Biochemist: The target is a bacterial DNA ligase D 3'-phosphoesterase domain-containing protein, with this sequence: MARKPSCEDDVSRSRKPVFNVQKHHASHLHYDFRMEIGDVLKSWAIPKGPSMDPAVKRLALQVEDHDLGYADFEGVIEEGRYGAGPVLVWDTGWFEPVPGAAGGTAEAMLARGALAVILHGHRLKGRFSLFEMKGKPGQWLLVKQRDPEAEPDRDVTGDYTTSVLTGRTIEDLERAVAAGRLKTYHCSR

The starting design is an 84-residue minibinder: MSKREKLISRIKFVLIVLFAKQFAKAPKEEVAKVLEEKLKQVKEDREMYLDAVGDDDLDDDEVMELTLEVLKQMAEEFLKEKSQ

Predicted starting complex, target first:
Amino acid sequence: MARKPSCEDDVSRSRKPVFNVQKHHASHLHYDFRMEIGDVLKSWAIPKGPSMDPAVKRLALQVEDHDLGYADFEGVIEEGRYGAGPVLVWDTGWFEPVPGAAGGTAEAMLARGALAVILHGHRLKGRFSLFEMKGKPGQWLLVKQRDPEAEPDRDVTGDYTTSVLTGRTIEDLERAVAAGRLKTYHCSR
Amino acid sequence: MSKREKLISRIKFVLIVLFAKQFAKAPKEEVAKVLEEKLKQVKEDREMYLDAVGDDDLDDDEVMELTLEVLKQMAEEFLKEKSQ
Repeated sequence: MARKPSCEDDVSRSRKPVFNVQKHHASHLHYDFRMEIGDVLKSWAIPKGPSMDPAVKRLALQVEDHDLGYADFEGVIEEGRYGAGPVLVWDTGWFEPVPGAAGGTAEAMLARGALAVILHGHRLKGRFSLFEMKGKPGQWLLVKQRDPEAEPDRDVTGDYTTSVLTGRTIEDLERAVAAGRLKTYHCSR
Repeated sequence: MSKREKLISRIKFVLIVLFAKQFAKAPKEEVAKVLEEKLKQVKEDREMYLDAVGDDDLDDDEVMELTLEVLKQMAEEFLKEKSQ
């Protein structure tokens, strides 16, 4: 679901909070899972990427917050910076807390170290749990819950290799930037 | 990249995200203590680290051995930086 931004719109109106997954080929391939909580993109690096299979637990390593404008960034980050390399938007959409879950709001759930959310993305859909391991600050697990959207045995990151915004692969993005067909965009981190 | 090179790259990524700041902040004389603590943590969390870096085709004991070796090499690199 796309927001309808305009210069007159107030961000306090009933817009839905964004989530996305950016596929990032820095020194090695990984995926960044991001959720709009408290006016920032709370962010986790997921070395193997997200999964729609409830039998799979994915290590999610909490990293620095990003500005909201970064959510739709695609491009090649400059050489010499941490995280340099191509980035594409592998999935995007909105999310909501699971009704009745402990904590109530995403902010409260995050503070408790355990989020139960429903993702409404192009590729990631349905109920997910994201929770911090006890005694391991910054080390979380992302798990698809069993529900009608679940896809047992599915390798969703292997099956989908393109941007949901542009249809480009990582390689396409590198070629487009090198050829001058795509300008690099920089939002705050 | 070979399968082994991809594995090493993934191990390095995970260990850097998890532990690089703690090694960077530690005084030179405490790097060995930090290393011991993190070696213990990786062993205690074996299943989780294997899920992050391994796959079904890999010998778990070999993956763990390589992970611990990479962590030791990482600590040595921080020691060299602090000596310069």

How does it sit on the target?

Structural biologist: Every structure and binding effect we discuss is computed, not measured. On the binder's first helix, F13 nestles against target H28, H30, A45 and P47, and S9 leans on target H28. Binder V14, V17 and L18 cover target L61, and binder K21 forms a salt bridge with target E64. On the third helix, M48 and A52 meet target L59. Binder D45 pairs with target K136, while the backbones of binder D51 and G54 hydrogen-bond to target K48.

Biochemist: Compare a candidate carrying L18I, D45N and D51I with the starting design: which binds more tightly?

Structural biologist: The candidate is predicted to, by a wide margin, so it becomes the incumbent, the design that further edits build on. Binder I18 stays against target L61 but lets go of Q139, which binder M48 picks up. Loop residue N45 replaces the salt bridge to target K136 with a hydrogen bond. Binder I51 loses the backbone bond to target K48 and lies against R58, whose long side chain offers some nonpolar surface. That may suit isoleucine, but the three edits share the credit.

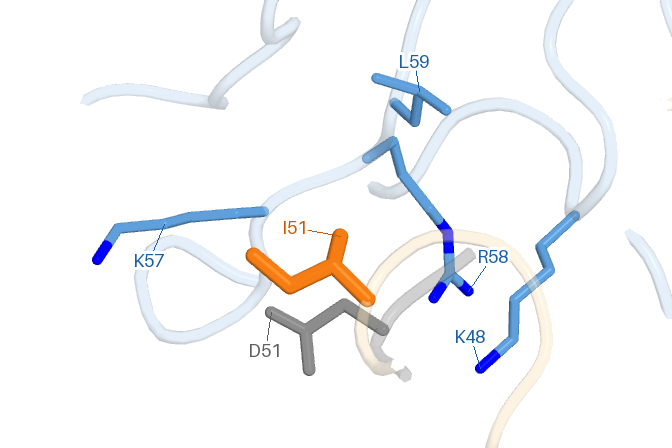
Binder edit D51I beside target K48, K57, R58 and L59, with the old side chain gray, the new one orange and target residues blue. The close-ups each come from a single predicted structure, whose polar contacts are dashed; some don't hold up in repeat predictions, and the text doesn't count them.

Biochemist: So if I introduce F13W and I51L, does binding go down?

Structural biologist: Yes, predicted binding drops steeply. In the incumbent, F13 fits against target H28, H30, A45 and P47, and I51 against target R58. The candidate has no reliable placement, so I can't describe new contacts. Tryptophan may be too large for that site, though the leucine could also contribute.

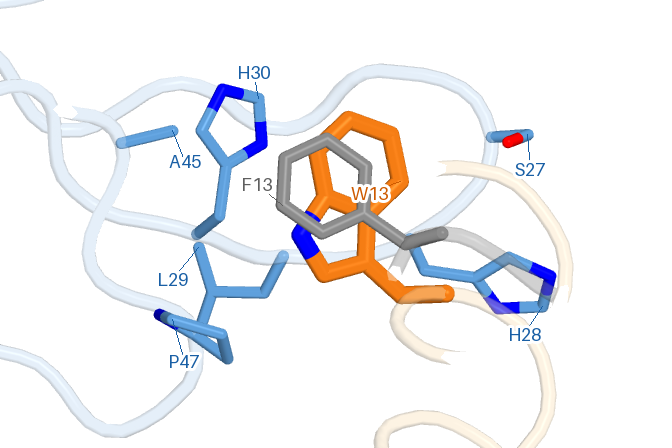
Binder edit F13W with target H28, H30, A45 and P47.

Biochemist: How would binding shift if the binder took on S9G and K21G?

Structural biologist: It is expected to weaken greatly. The incumbent's S9 hydrogen-bonds to the backbone of target S27, and its K21 pairs with target E64. Glycine has no side chain for either job and tends to loosen helices. Either effect might explain why no convincing complex emerges.

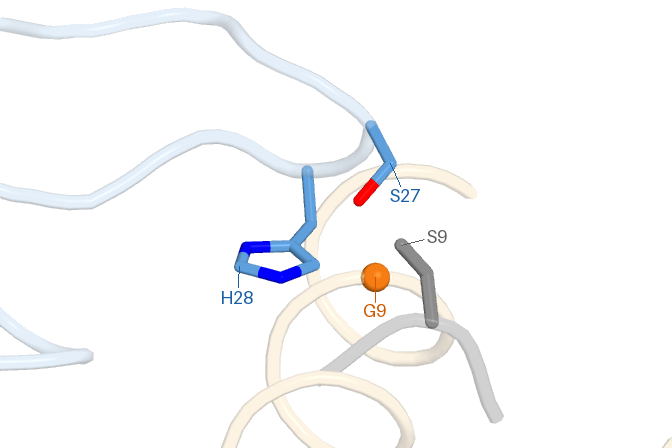
Binder edit S9G beside target S27 and H28.

Biochemist: How is the thermodynamic favourability of binding affected by G54E?

Structural biologist: It goes down in the prediction. This binder loop position bonds to target K48 through its backbone both before and after, so the contacts don't explain the loss. Perhaps the loop prefers glycine's conformational freedom. A nearby lysine is no guarantee that an acid will help.

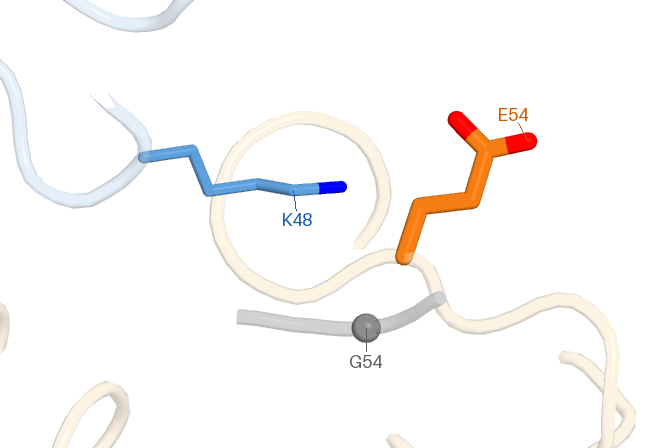
Binder edit G54E beside target K48.

Biochemist: Which binds more tightly, the incumbent or a candidate with F13I, I51V and D55G?

Structural biologist: The incumbent, by a large computed margin. The candidate's position on the target is uncertain. Its edits remove the ring lying against target H28 and H30, shorten the side chain meeting target R58, and drop a loop aspartate that only brushes target K48. I suspect the missing ring, but can't separate the effects.

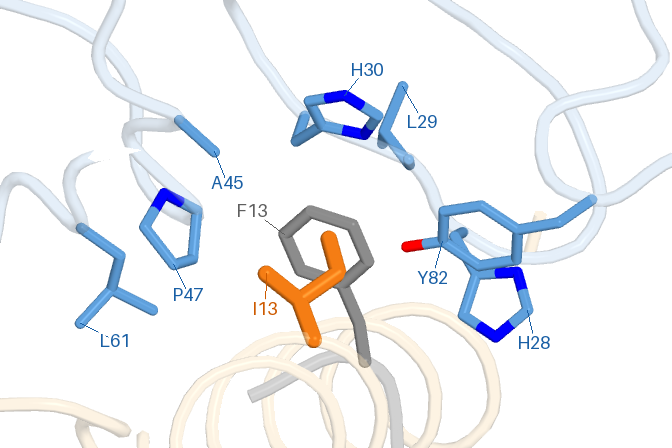
Binder edit F13I among target H28, H30, A45, P47, L61 and Y82.

Biochemist: If I introduce I18K and L58F, does binding fall?

Structural biologist: Yes, it is predicted to fall sharply, with no dependable bound arrangement. Binder I18 normally rests on target L61, whereas binder L58, in a loop, makes no lasting contact. Putting a charged lysine against that hydrophobic surface is a plausible cause.

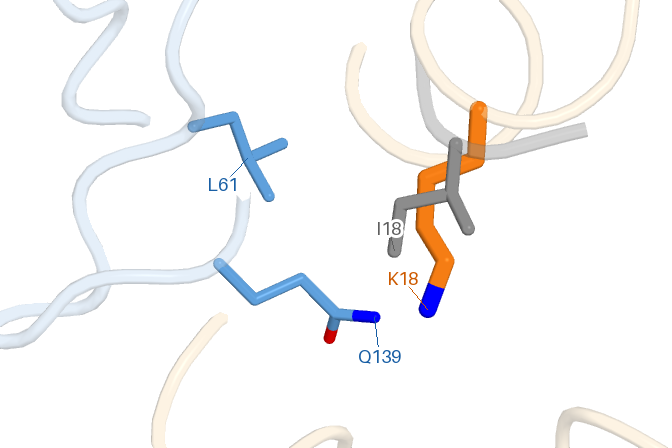
Binder edit I18K near target L61 and Q139.

Biochemist: How would binding shift with K6Y, I16M and A52L?

Structural biologist: The prediction is much weaker binding. In the incumbent, K6 has no regular partner on the target, I16 touches target Y82, and A52 sits against target L59. Leucine may need more room than alanine's spot allows, but with three edits and no trustworthy structure of the complex, that is conjecture.

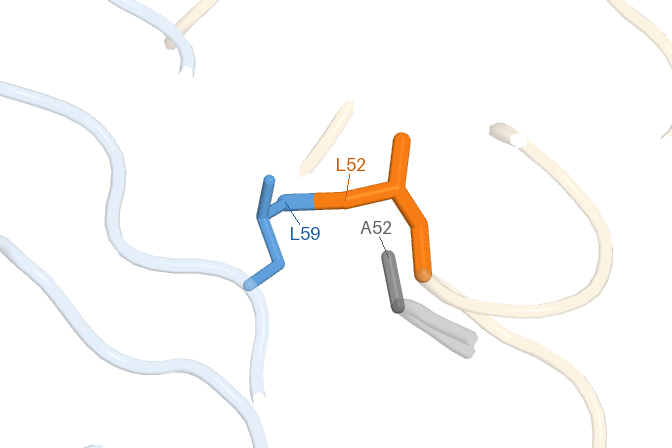
Binder edit A52L next to target L59.

Biochemist: What does S9E alone do to the favourability of binding?

Structural biologist: Computed favourability goes far down, and the binder no longer settles into a clear position. Its serine hydrogen-bonds to the backbone of target S27. I infer that a longer, charged glutamate fits poorly so close to that target loop.

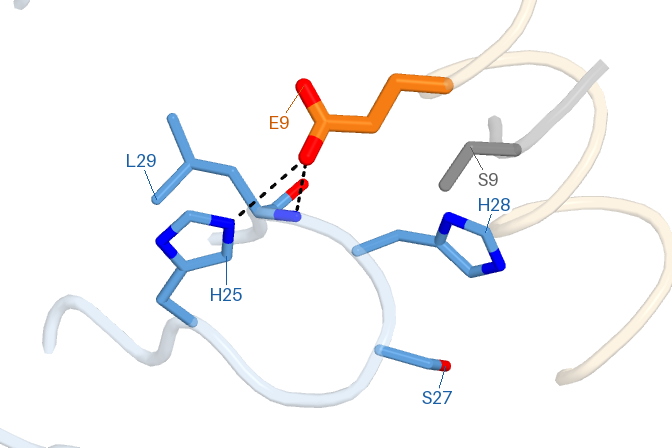
Binder edit S9E with target H25, S27, H28 and L29.

Biochemist: Compare the F13S and A52E candidate with the incumbent: which holds the target more tightly?

Structural biologist: The incumbent is predicted to, by far, and the candidate's contacts can't be assigned. Serine would cover little of the surface that binder F13 occupies around target H30 and P47, and glutamate would bring charge and bulk up to target L59. Either could be costly.

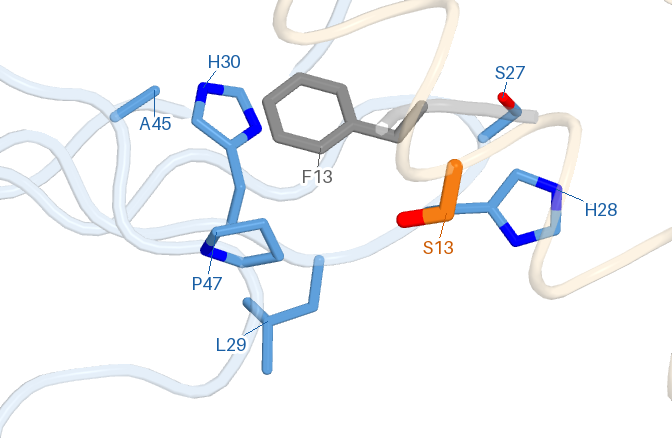
Binder edit F13S facing target H28, H30, A45 and P47.

Biochemist: So if I introduce F13N, I16Y and A52F, does binding go down?

Structural biologist: Yes, modelled binding drops heavily, and where the binder sits becomes unclear. A small polar group replaces its ring at the target histidines, while larger rings replace the side chains touching target Y82 and L59. Adding aromatics at these other spots apparently doesn't compensate, and may crowd the interface.

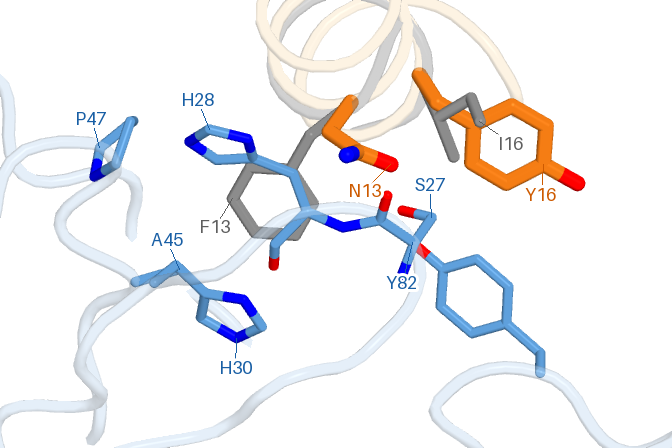
Binder edits F13N and I16Y, laid onto the incumbent's pose, with target H28, H30, P47 and Y82.

Biochemist: How would binding shift if the binder took on Y49W and L58F?

Structural biologist: It is expected to strengthen, and this candidate becomes the incumbent. Neither binder position contacts the target consistently, before or after. Elsewhere, binder I51 gains a backbone hydrogen bond to target K48, and binder M48 leaves target Q139. The larger rings might adjust the third helix and neighbouring loop, but the contacts give no direct explanation. Since L58F is acceptable here, I18K looks the likelier culprit in the earlier pairing.

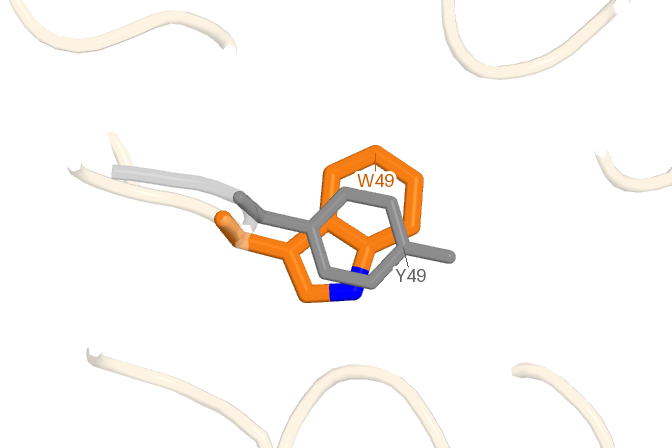
Binder edit Y49W, with no target residue near enough to draw.

Biochemist: How is the favourability of binding affected by A52L and V53Y?

Structural biologist: It goes down a long way in the prediction. Binder L52 keeps alanine's contact with target L59, reaches P47 and makes a backbone bond to K48. Binder Y53 only grazes target K48, as valine does, and binder V14 gains contact with target L61. However, binder S9 loses its bond to target S27, and binder I51 and G54 lose theirs to target K48. The added bulk may push the binder out of register.

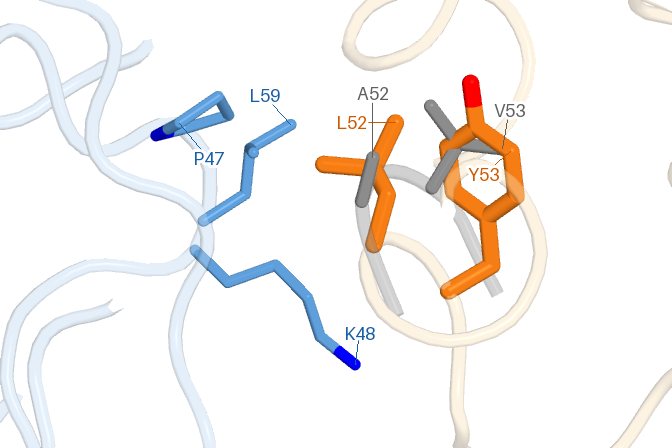
Binder edits A52L and V53Y beside target P47, K48 and L59.

Biochemist: Compare A52G with the incumbent: which binds more tightly?

Structural biologist: The A52G candidate is predicted to, and it takes over as incumbent. Where alanine presses on target L59, glycine just skims P47, K48 and L59, and binder V14 comes against target L61. Removing the methyl group may let the surrounding surfaces seat better, outweighing glycine's usual cost in a helix.

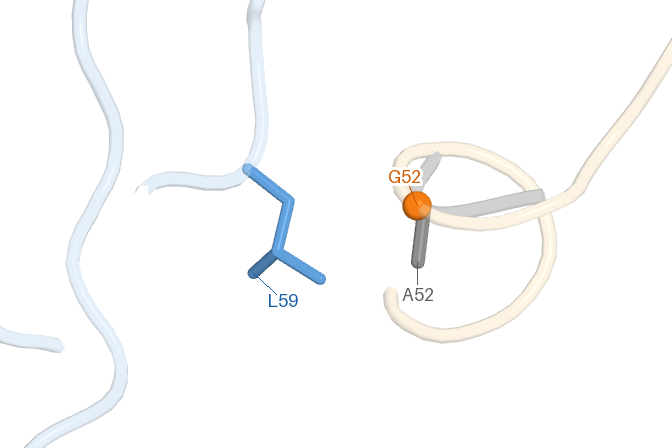
Binder edit A52G next to target L59.

Biochemist: If I introduce F13Q and N45D, does binding go down?

Structural biologist: Yes, predicted binding drops. Binder Q13 still touches target H28, H30 and P47 and adds a hydrogen bond to H30, but loses A45. Binder D45 trades asparagine's hydrogen bond and packing with target K136 for a salt bridge. Polar groups must shed water to pair up, so the new bonds may not repay the lost packing. Neither edit can be singled out.

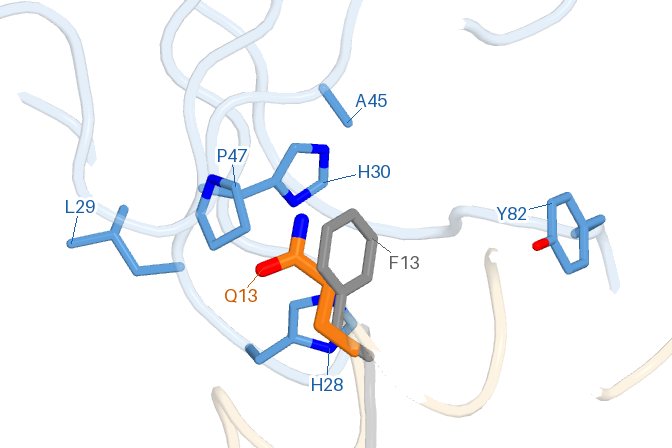
Binder edit F13Q among target H28, H30, A45, P47 and Y82.

Biochemist: How would binding shift with M1Y and S9N?

Structural biologist: It is expected to stay about the same, so the incumbent remains. Binder position 1 makes no persistent contact either way. Binder N9 keeps the packing and backbone bond with target H28 but loses serine's other hydrogen bonds to S27 and H28, while binder I51 gains contact with target L59. A compact, neutral residue seems acceptable at position 9.

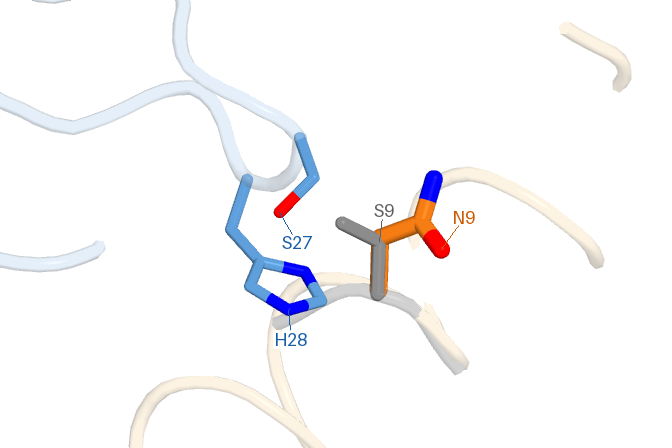
Binder edit S9N beside target S27 and H28.

Biochemist: Which design comes out best overall?

Structural biologist: The one carrying L18I, D45N, Y49W, D51I, A52G and L58F. It is predicted to bind far better than the start, with a confidently modelled interface. Its sequence is: MSKREKLISRIKFVLIVIFAKQFAKAPKEEVAKVLEEKLKQVKENREMWLIGVGDDDFDDDEVMELTLEVLKQMAEEFLKEKSQ

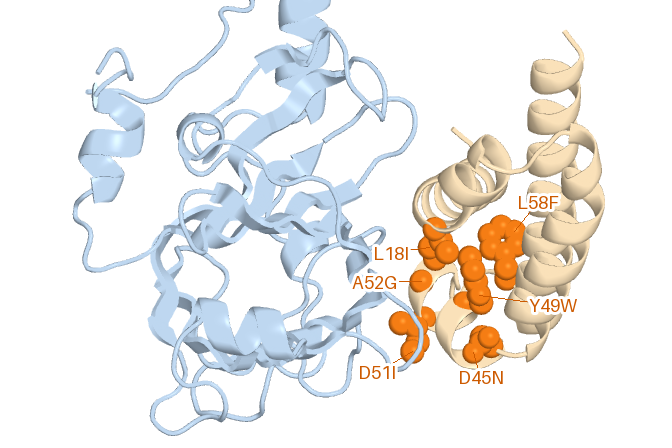
The whole final complex, with the target pale blue, the binder pale orange and side chains that differ from the start as orange spheres.

Biochemist: What does this target want from a binder, then?

Structural biologist: On the binder's first helix, the predictions favor F13 against target H28, H30, A45 and P47, with aliphatic V14, V17 and I18 covering target L61. Every candidate replacing F13 fares worse, although each carries other edits too. Binder position 9 suits a small, neutral polar residue, serine or asparagine, beside target H28.

Around the third helix, they favor glycine at binder positions 52 and 54, with the backbones of I51 and G54 bonding to target K48. Binder M48 supplies hydrophobic contact with target M133 and L141, and binder N45 bonds to target K136. The binder's I18, N45 and I51 are supported only as a group, as are its aromatics W49 and F58.

The predictions argue against glutamate at binder position 9 or 54 and, less directly, against charge at 18, bulk at 52, or glycines at both 9 and 21. Overall, they favor a close hydrophobic fit that leaves room for the backbone hydrogen bonds.